Side-chain preferences of a minibinder against a putative Se/S carrier protein

A proline just past the end of a hydrophobic strand marks the binding site on this target, a putative Se/S carrier protein-like domain-containing protein from Syntrophomonadaceae. The binder is a helical minibinder of 88 residues. All structures here are predictions, and every effect on binding is computed from them rather than measured.

Target sequence, possibly one domain of the protein: MSNLIKAEKYALFTFNTTSHALKAEKVLKALGAEFLIVPTLREISSSCGLSVKLSWENIEKYYNDLLENKVPVEGVFRVEKEGKKNNITKIEMA

Starting binder: NEEEKEIEKDMEEILEALEALIEDAEEYGESDEELLEEDEFRFWLERMKRFLIKHRGYSKKEAERLIKRLEKKGPRFLLESFKEIASQ

Co-folded model of the target and the binder:
Amino acid sequence: MSNLIKAEKYALFTFNTTSHALKAEKVLKALGAEFLIVPTLREISSSCGLSVKLSWENIEKYYNDLLENKVPVEGVFRVEKEGKKNNITKIEMA
Amino acid sequence: NEEEKEIEKDMEEILEALEALIEDAEEYGESDEELLEEDEFRFWLERMKRFLIKHRGYSKKEAERLIKRLEKKGPRFLLESFKEIASQ
């Protein structure tokens, strides 16, 4: 598992509920995905304090995997660390 | 091997989450008592207990007693103690 933990560039999926975040974790684990469950960044307005952290190249694949398994994703964000600040961009999925 | 990768993933998720929550509490001037009672922090305490049971041979009661003991000493002490135990 390449080091997503200390990544300065990564993506977040947010969820409407804790139940959705936990189902996402279960689905992604079963698929052998590379991801982490993390606290939602304070800078992001979200209904749930749990997010899925993943690499940018996996956004489309894992998003579609979750949709196929009926796990709704609230939002998708790209994050870049710039010193002590996060540069956050919301991505609109097709 | 797969088991070792799973242990590392579980451990690193917990450590990173606790560090982030503690740093946020310190930035906003939140007391230890306030942080320890937050639902989000308690979620990660349950993940600590599950890690000890699943990967470090603790019974449910042993994990509960240990975590409660560490809570009394504060969130930073709890984080550092878990880090030591998880690395064994």
């Amino acid at each position: 598992m390449s080091n997503l933990i200390k990544a300065e560039k990564y993506a977040l999926f947010t969820f409407n509920t804790t139940s959705h975040a936990l189902k996402a974790e279960k689905v992604l684990k079963a698929l052998g995905a590379e991801f982490l469950i993390v606290p939602t960044l304070r800078e992001i307005s979200s209904s749930c304090g749990l997010s899925v952290k993943l690499s940018w190249e996996n956004i489309e694949k894992y998003y579609n995997d979750l949709l196929e398994n009926k796990v709704p994703v609230e939002g998708v964000f790209r994050v870049e660390k710039e010193g002590k600040k996060n540069n956050i961009t919301k991505i609109e999925m097709a | 091997n797969e088991e070792e990768k799973e242990i590392e993933k579980d451990m690193e998720e917990i450590l990173e989450a606790l560090e982030a929550l503690i740093e946020d509490a310190e930035e906003y001037g939140e007391s230890d008592e306030e942080l320890l009672e937050e639902d989000e922090f308690r979620f990660w305490l349950e993940r600590m207990k599950r890690f000890l049971i699943k990967h470090r041979g603790y019974s449910k009661k042993e994990a509960e007693r240990l975590i409660k003991r560490l809570e009394k000493k504060g969130p930073r002490f709890l984080l550092e103690s878990f880090k030591e135990i998880a690395s064994q």

The binder's first helix follows the target strand, with Glu13 against target Leu36 and Ile37. It then crosses the proline, Pro39, with Ala17 and Leu21, and reaches target Arg42 with Asp24 and Tyr28. From the third helix, Phe43 and Trp44 meet target Leu50 and its surroundings, while Arg47 pairs with target Glu25. Each variant is made from and compared with the reference, the best design so far, which is initially this starting binder.

The first variant combines Asp10Asn and Asp24His and is predicted to bind much worse. Both positions are on the first helix, where Asp10 only grazes target Lys29 but Asp24 forms a salt bridge with target Arg42. Losing that charge pair is a plausible cause, although the variant cannot be placed reliably on the target and neither edit is tested alone.

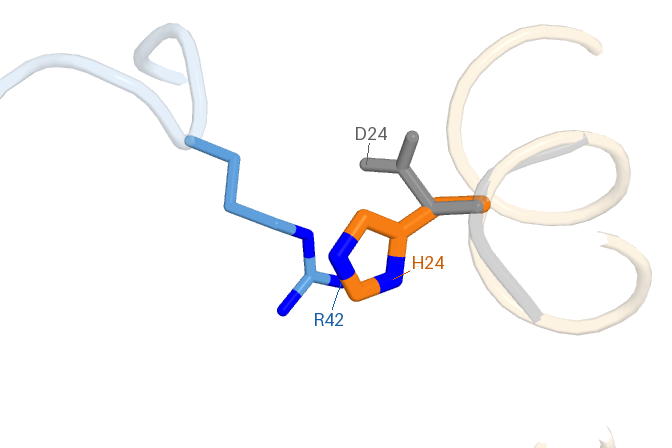
Asp24His near target Arg42, overlaid on the reference pose, with the old side chain gray, the new one orange and the target's residues blue. Each close-up shows one of several predicted models, with close polar atoms joined by dashes; a bond that most other predictions lack is treated as absent in the text.

Glu13Gln, also on the first helix, underperforms in silico. The glutamate lies against target Leu36 and Ile37 and hydrogen bonds to the Ile37 backbone, but sits near the like charge of target Glu25. Glutamine removes that charge and keeps the hydrogen bond, yet stops packing against Ile37. The lost packing may outweigh both the relief from repulsion and the new contacts of binder Glu40 and Phe43.

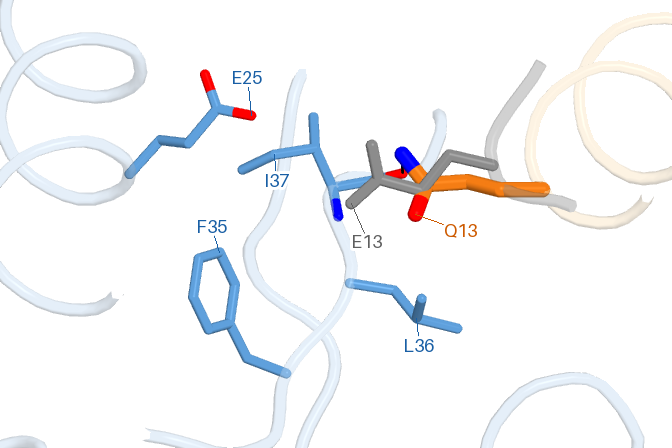
Glu13Gln with target Glu25, Phe35, Leu36 and Ile37.

On the third helix, Phe43Tyr is predicted to be very harmful. The phenylalanine rests against target Leu22 and Leu50, a nonpolar surface that suits a plain aromatic ring. Tyrosine adds a hydroxyl that may be costly to take out of water, but there is no dependable model of this complex to show where it goes.

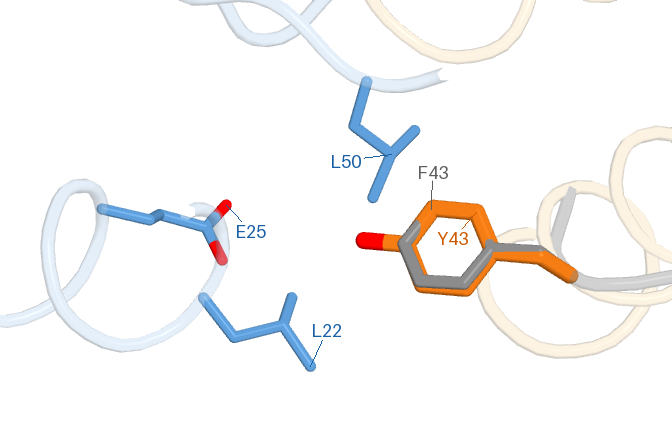
Phe43Tyr overlaid on the reference pose, with target Leu22, Glu25 and Leu50.

The Ala17Gln variant underperforms by a wide margin in silico. Alanine's methyl group, on the first helix, sits directly against target Pro39. The variant's placement is uncertain, so it is only an inference that a longer, polar side chain has no room where the helix passes the proline ring.

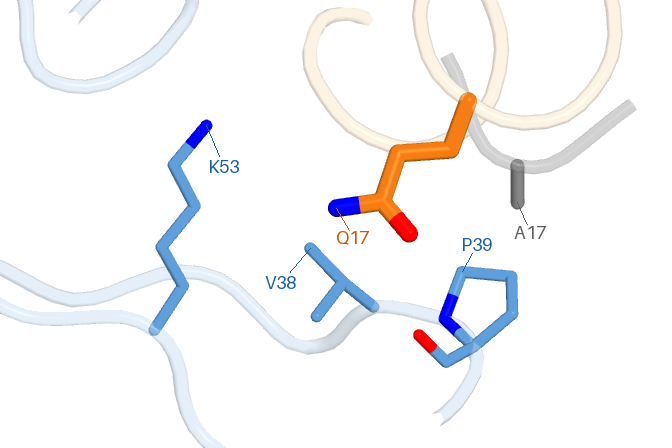
Ala17Gln overlaid on the reference pose, with target Val38, Pro39 and Lys53.

With Glu12Ala, the binder is predicted to bind much better, and this variant becomes the reference. Glutamate and alanine both touch target Ile5 from the first helix, so the contacts do not explain the gain. Alanine favors helix formation and puts no charge beside the nonpolar isoleucine, and either property could contribute.

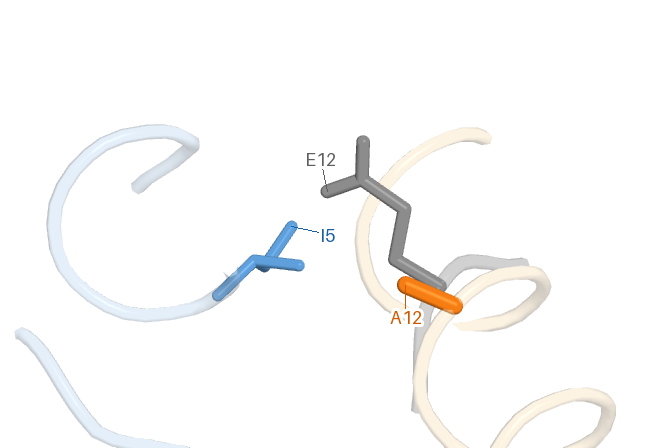
Glu12Ala with target Ile5.

Glu13Ile is predicted to be very harmful. Isoleucine keeps the contact with target Leu36, but its side chain cannot hydrogen bond to the Ile37 backbone, and the packing against Ile37 goes too. The binder shifts on the target, and its Glu40 and Phe43 gain contacts with the target's Gly49 backbone and Ile37, respectively. These apparently do not replace the anchoring by glutamate.

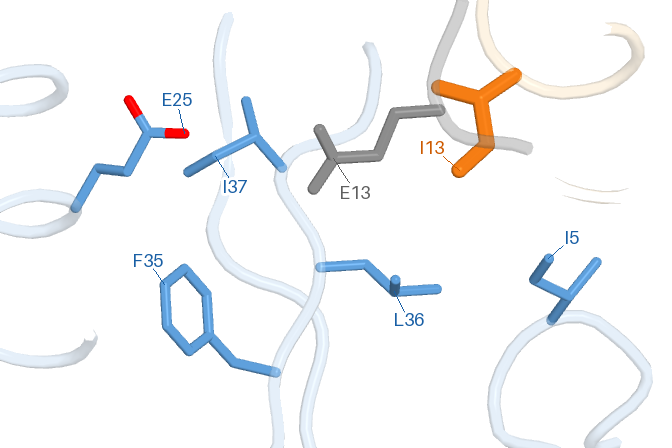
Glu13Ile with target Ile5, Glu25, Phe35, Leu36 and Ile37.

Trp44Phe, on the third helix, outperforms the reference in silico and is carried forward. In the reference, tryptophan touches target Ile37 and Leu50. Phenylalanine keeps those partners and also reaches Val38 and Pro39. The smaller ring seems to settle more fully into this hydrophobic patch, which suggests that fit matters more here than bulk.

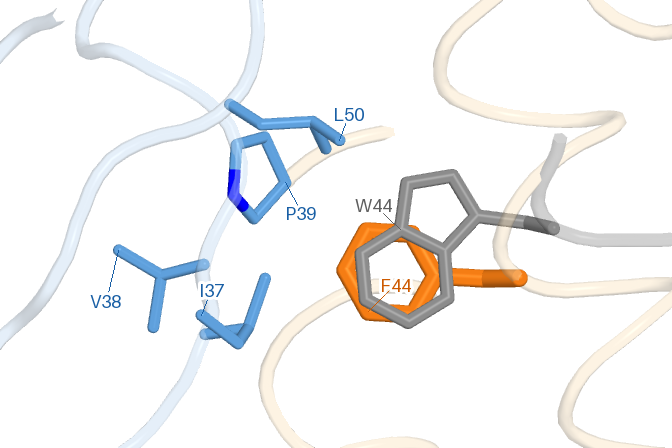
Trp44Phe with target Ile37, Val38, Pro39 and Leu50.

Together, Glu16Leu and Ala20Met on the first helix are predicted to be helpful, and both join the reference. Glu16 makes a salt bridge with target Lys53 and a hydrogen bond to the Lys6 backbone, whereas leucine only brushes Ile5, Leu36, Val38 and Lys53. Ala20 has no consistent partner, whereas methionine extends to target Pro39 and Leu41. Binder Lys9 also gains contact with target Phe35. The added nonpolar packing may repay the lost polar contacts, but neither edit can be credited separately.

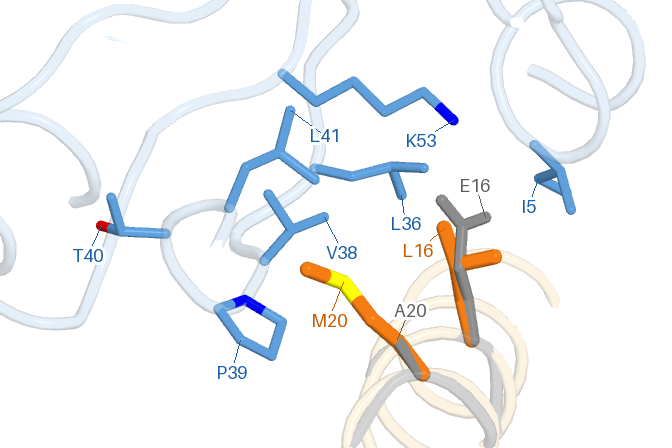
Glu16Leu and Ala20Met with target Ile5, Leu36, Val38, Pro39, Thr40, Leu41 and Lys53.

Glu30Asp, in a binder loop, is predicted to be harmless but brings no gain and is not kept. Glutamate makes only glancing contact with target Arg42, while aspartate forms a salt bridge with it. Elsewhere, binder Met20 picks up target Val38, and binder Lys54 comes near the like charge of target Lys29. These changes may cancel, or the bridge may be worth little, as is common where water competes for the charges.

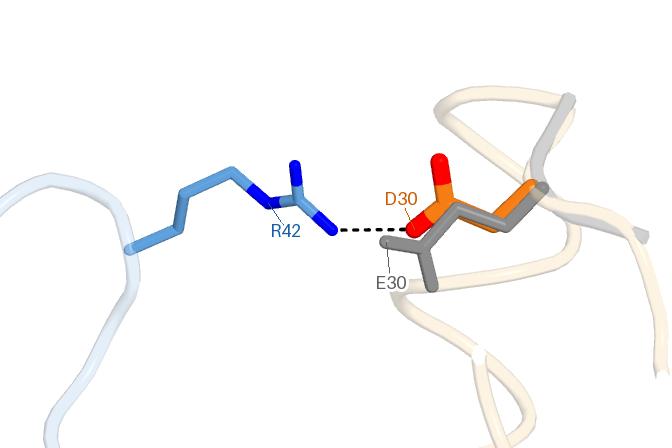
Glu30Asp with target Arg42.

Made on the current reference, Glu13Ile is predicted to bind much worse. This time isoleucine keeps the packing against both target Leu36 and Ile37, but the backbone hydrogen bond is again absent. Binder Lys9 also loses its packing with target Phe35, and Ala12 with target Ile5. Hydrophobic contact at position 13 therefore seems insufficient to hold this part of the helix in place.

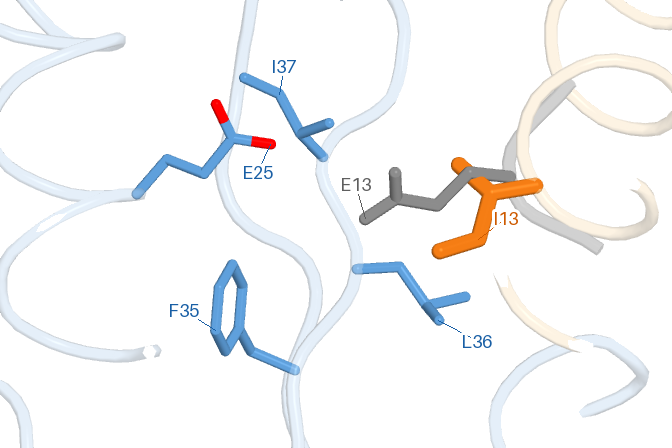
Glu13Ile with target Glu25, Phe35, Leu36 and Ile37.

Ala17Ile underperforms severely in silico. A branched hydrocarbon replaces the methyl group against target Pro39, and no trustworthy binding arrangement emerges. Since polar glutamine and nonpolar isoleucine both fare badly here, size is the likelier problem.

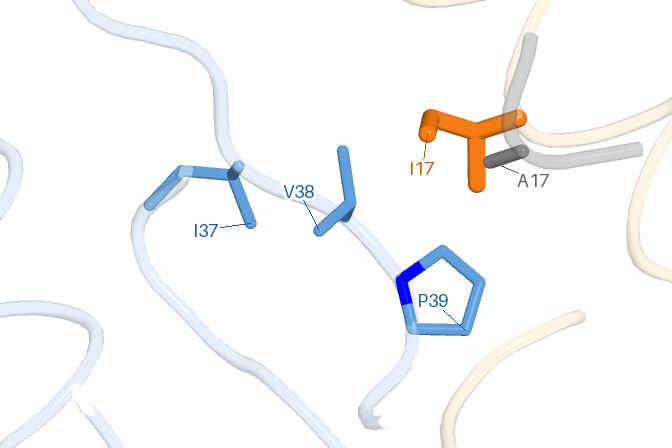
Ala17Ile overlaid on the reference pose, with target Ile37, Val38 and Pro39.

The Lys9His variant is predicted to bind about as well as the reference, which stays unchanged. Early in the first helix, lysine touches target Met1 and Phe35 and hydrogen bonds to the Phe35 backbone. Histidine retains only Met1, while binder Met20 gains target Val38. The lysine's contacts with Phe35 thus appear dispensable, or at least easily offset.

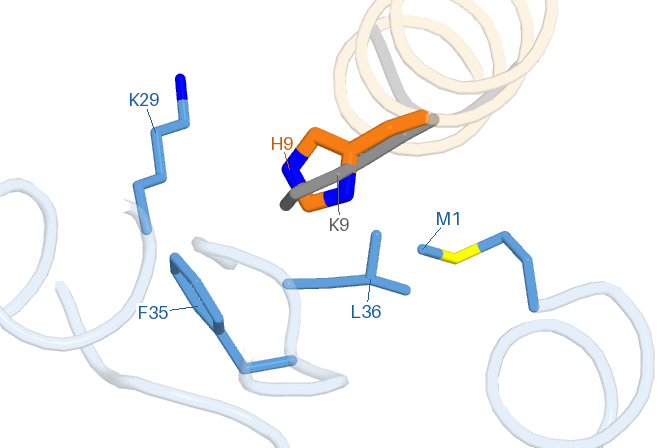
Lys9His with target Met1, Lys29, Phe35 and Leu36.

Pairing Glu30Asp with Arg65Glu is predicted to be harmless, with no advantage, and neither edit is retained. Asp30 again bridges to target Arg42, and binder Met20 again reaches target Val38. Position 65, on the fourth helix, makes no lasting contact with the target in either charge state. The result agrees with that for Glu30Asp alone.

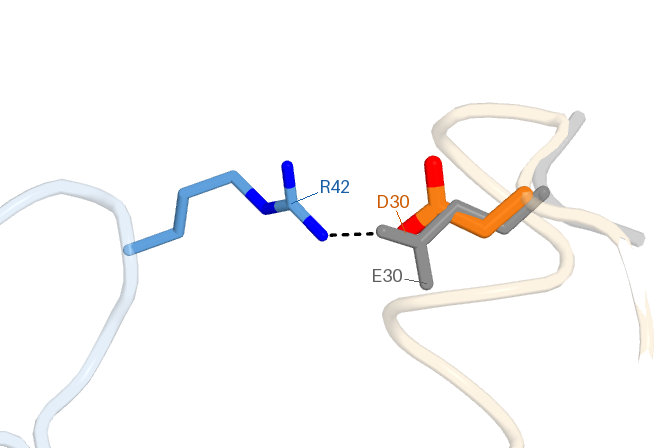
Glu30Asp beside target Arg42.

A variant carrying Glu13Leu and Met20Trp is predicted to bind far worse. Leucine touches target Leu36 but gives up both the packing and the hydrogen bond at Ile37. Tryptophan keeps methionine's partners, target Pro39 and Leu41. Although binder Phe43 gains target Ile37, Lys9 and Ala12 lose their hold on target Phe35 and Ile5. The earlier single edits make position 13 the likelier cause, but a cost from the bulky tryptophan cannot be excluded.

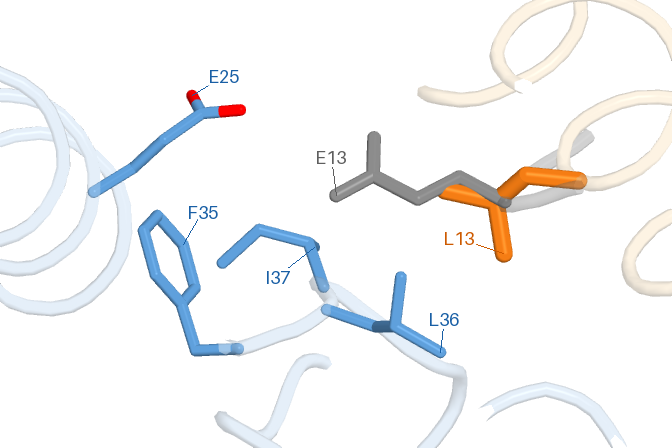
Glu13Leu with target Glu25, Phe35, Leu36 and Ile37.

Glu8His with Glu13Trp, both on the first helix, is predicted to be very harmful. Glu8 just skims target Ser2, and histidine finds no stable partner. Trp13 touches target Ile5 and Leu36 and hydrogen bonds to the Ile37 backbone, but does not pack against Ile37. Binder Lys9 moves from target Phe35 to Ile5, and Phe43 gains target Ile37. As with glutamine, the hydrogen bond alone seems insufficient, though the two edits are not separated.

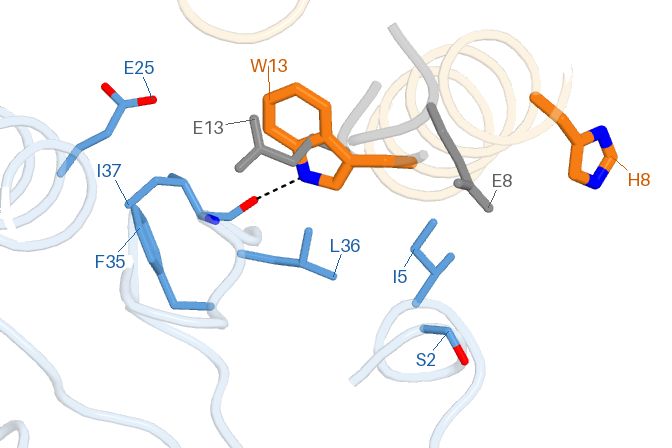
Glu13Trp and Glu8His with target Ser2, Ile5, Glu25, Phe35, Leu36 and Ile37.

Met20Ile performs on a par with the reference in silico, and methionine stays. The shorter, branched isoleucine still covers target Pro39 but no longer reaches Leu41. This suggests that the Leu41 contact is optional and that more than one aliphatic side chain suits this edge of the proline.

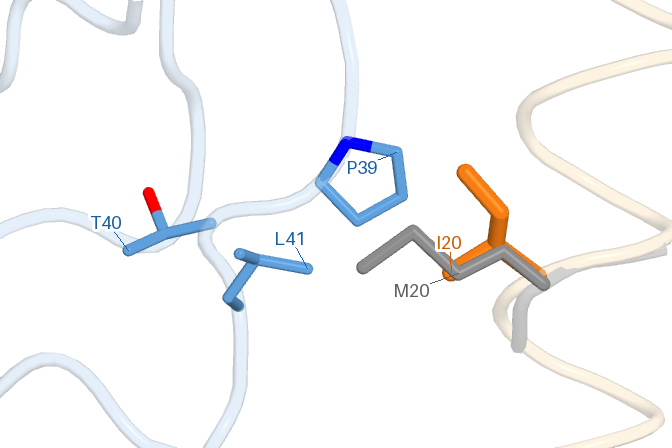
Met20Ile with target Pro39, Thr40 and Leu41.

The combination of Glu30Gln and Phe43Gln is predicted to be harmful. In the binder's loop, glutamine loses a faint contact with target Arg42. On the third helix, glutamine keeps target Leu50 but loses Leu22. A flexible amide is a poor substitute for a ring against leucines, so position 43 probably matters more, although this variant does not isolate it.

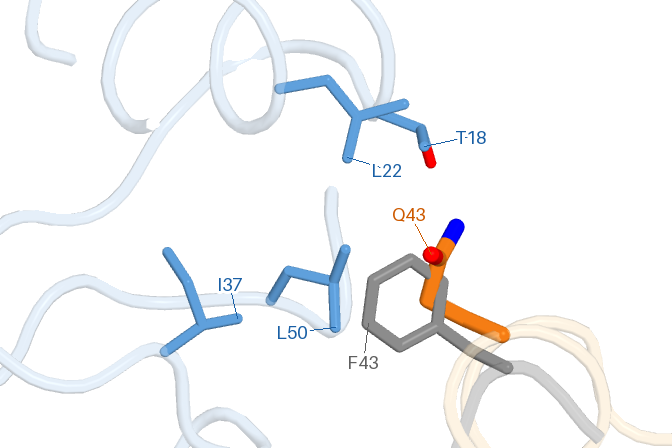
Phe43Gln with target Thr18, Leu22, Ile37 and Leu50.

Phe43Tyr, made on the current reference, underperforms greatly in silico. Tyrosine keeps target Leu22 and Leu50, adds Ile37 and hydrogen bonds to Glu25. Binder Glu40 gains target Leu50, and binder Glu13 is no longer close to target Glu25, while Lys9 loses its packing with target Phe35. These mostly favorable-looking changes do not explain the outcome. A penalty for burying the hydroxyl would fit both tyrosine variants, but remains conjecture.

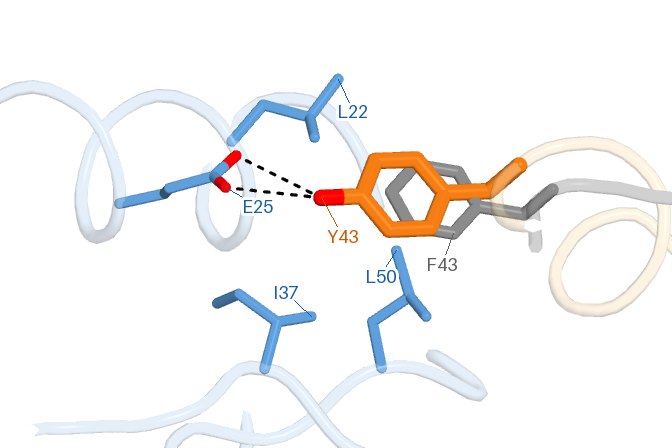
Phe43Tyr with target Leu22, Glu25, Ile37 and Leu50.

With Leu16Val and Met20Lys, the binder is predicted to bind worse. Of leucine's light contacts, valine retains only that with target Ile5. Lysine leaves target Pro39 and merely grazes Leu41. Both edits thin the nonpolar face of the first helix, a plausible cause that cannot be assigned to either alone.

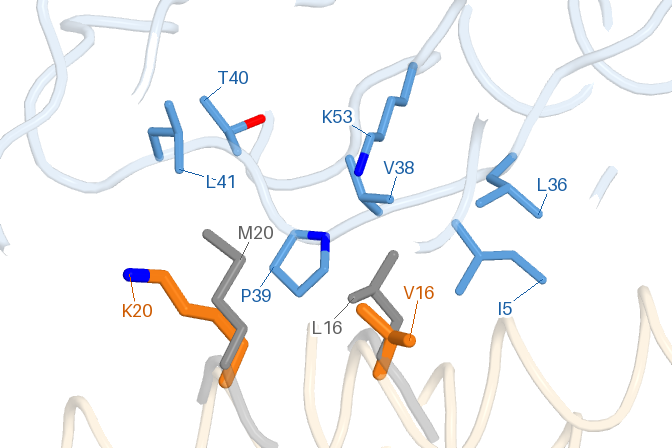
Met20Lys and Leu16Val with target Ile5, Leu36, Val38, Pro39, Thr40, Leu41 and Lys53.

The best design overall carries Glu12Ala, Glu16Leu, Ala20Met and Trp44Phe. It is predicted to bind much better than the starting binder, and its interface is modelled with confidence.

Final binder: NEEEKEIEKDMAEILLALEMLIEDAEEYGESDEELLEEDEFRFFLERMKRFLIKHRGYSKKEAERLIKRLEKKGPRFLLESFKEIASQ

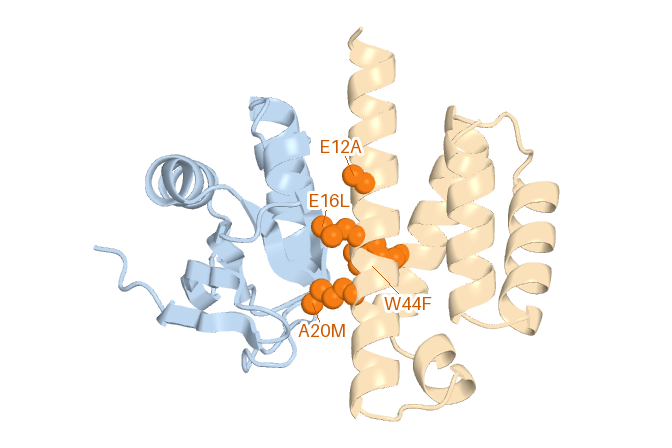
The final complex, with the target pale blue, the binder pale orange and the side chains that differ from the start as orange spheres.

The predictions favor a binder that fits closely around target Ile37, Val38, Pro39 and Leu50. Against the proline, that means alanine at binder position 17, flanked by Leu21 and by methionine or isoleucine at 20. On the third helix, phenylalanine is preferred at both 43, facing target Leu22 and Leu50, and 44, facing the strand and proline. Along the strand, the preference is for alanine at 12 beside target Ile5 and glutamate at 13. Despite the nearby target Glu25, glutamate is the only residue tried there that both packs against Ile37 and hydrogen bonds to its backbone.

The predictions argue against enlarging binder position 17, replacing Glu13 or adding polar groups at 43. On the weaker evidence of paired edits, they also discourage lysine at 20 and the removal of Asp24, although its salt bridge is not among the final design's contacts. Positions 9, 30 and 65 tolerate the edits Lys9His, Glu30Asp and Arg65Glu, and an extra salt bridge to target Arg42 brings no predicted gain. Binder Leu21, Tyr28, Glu40 and Arg47 contact target Pro39, Arg42, Gly49 and Glu25, respectively, but are never edited, so their best side chains remain unknown.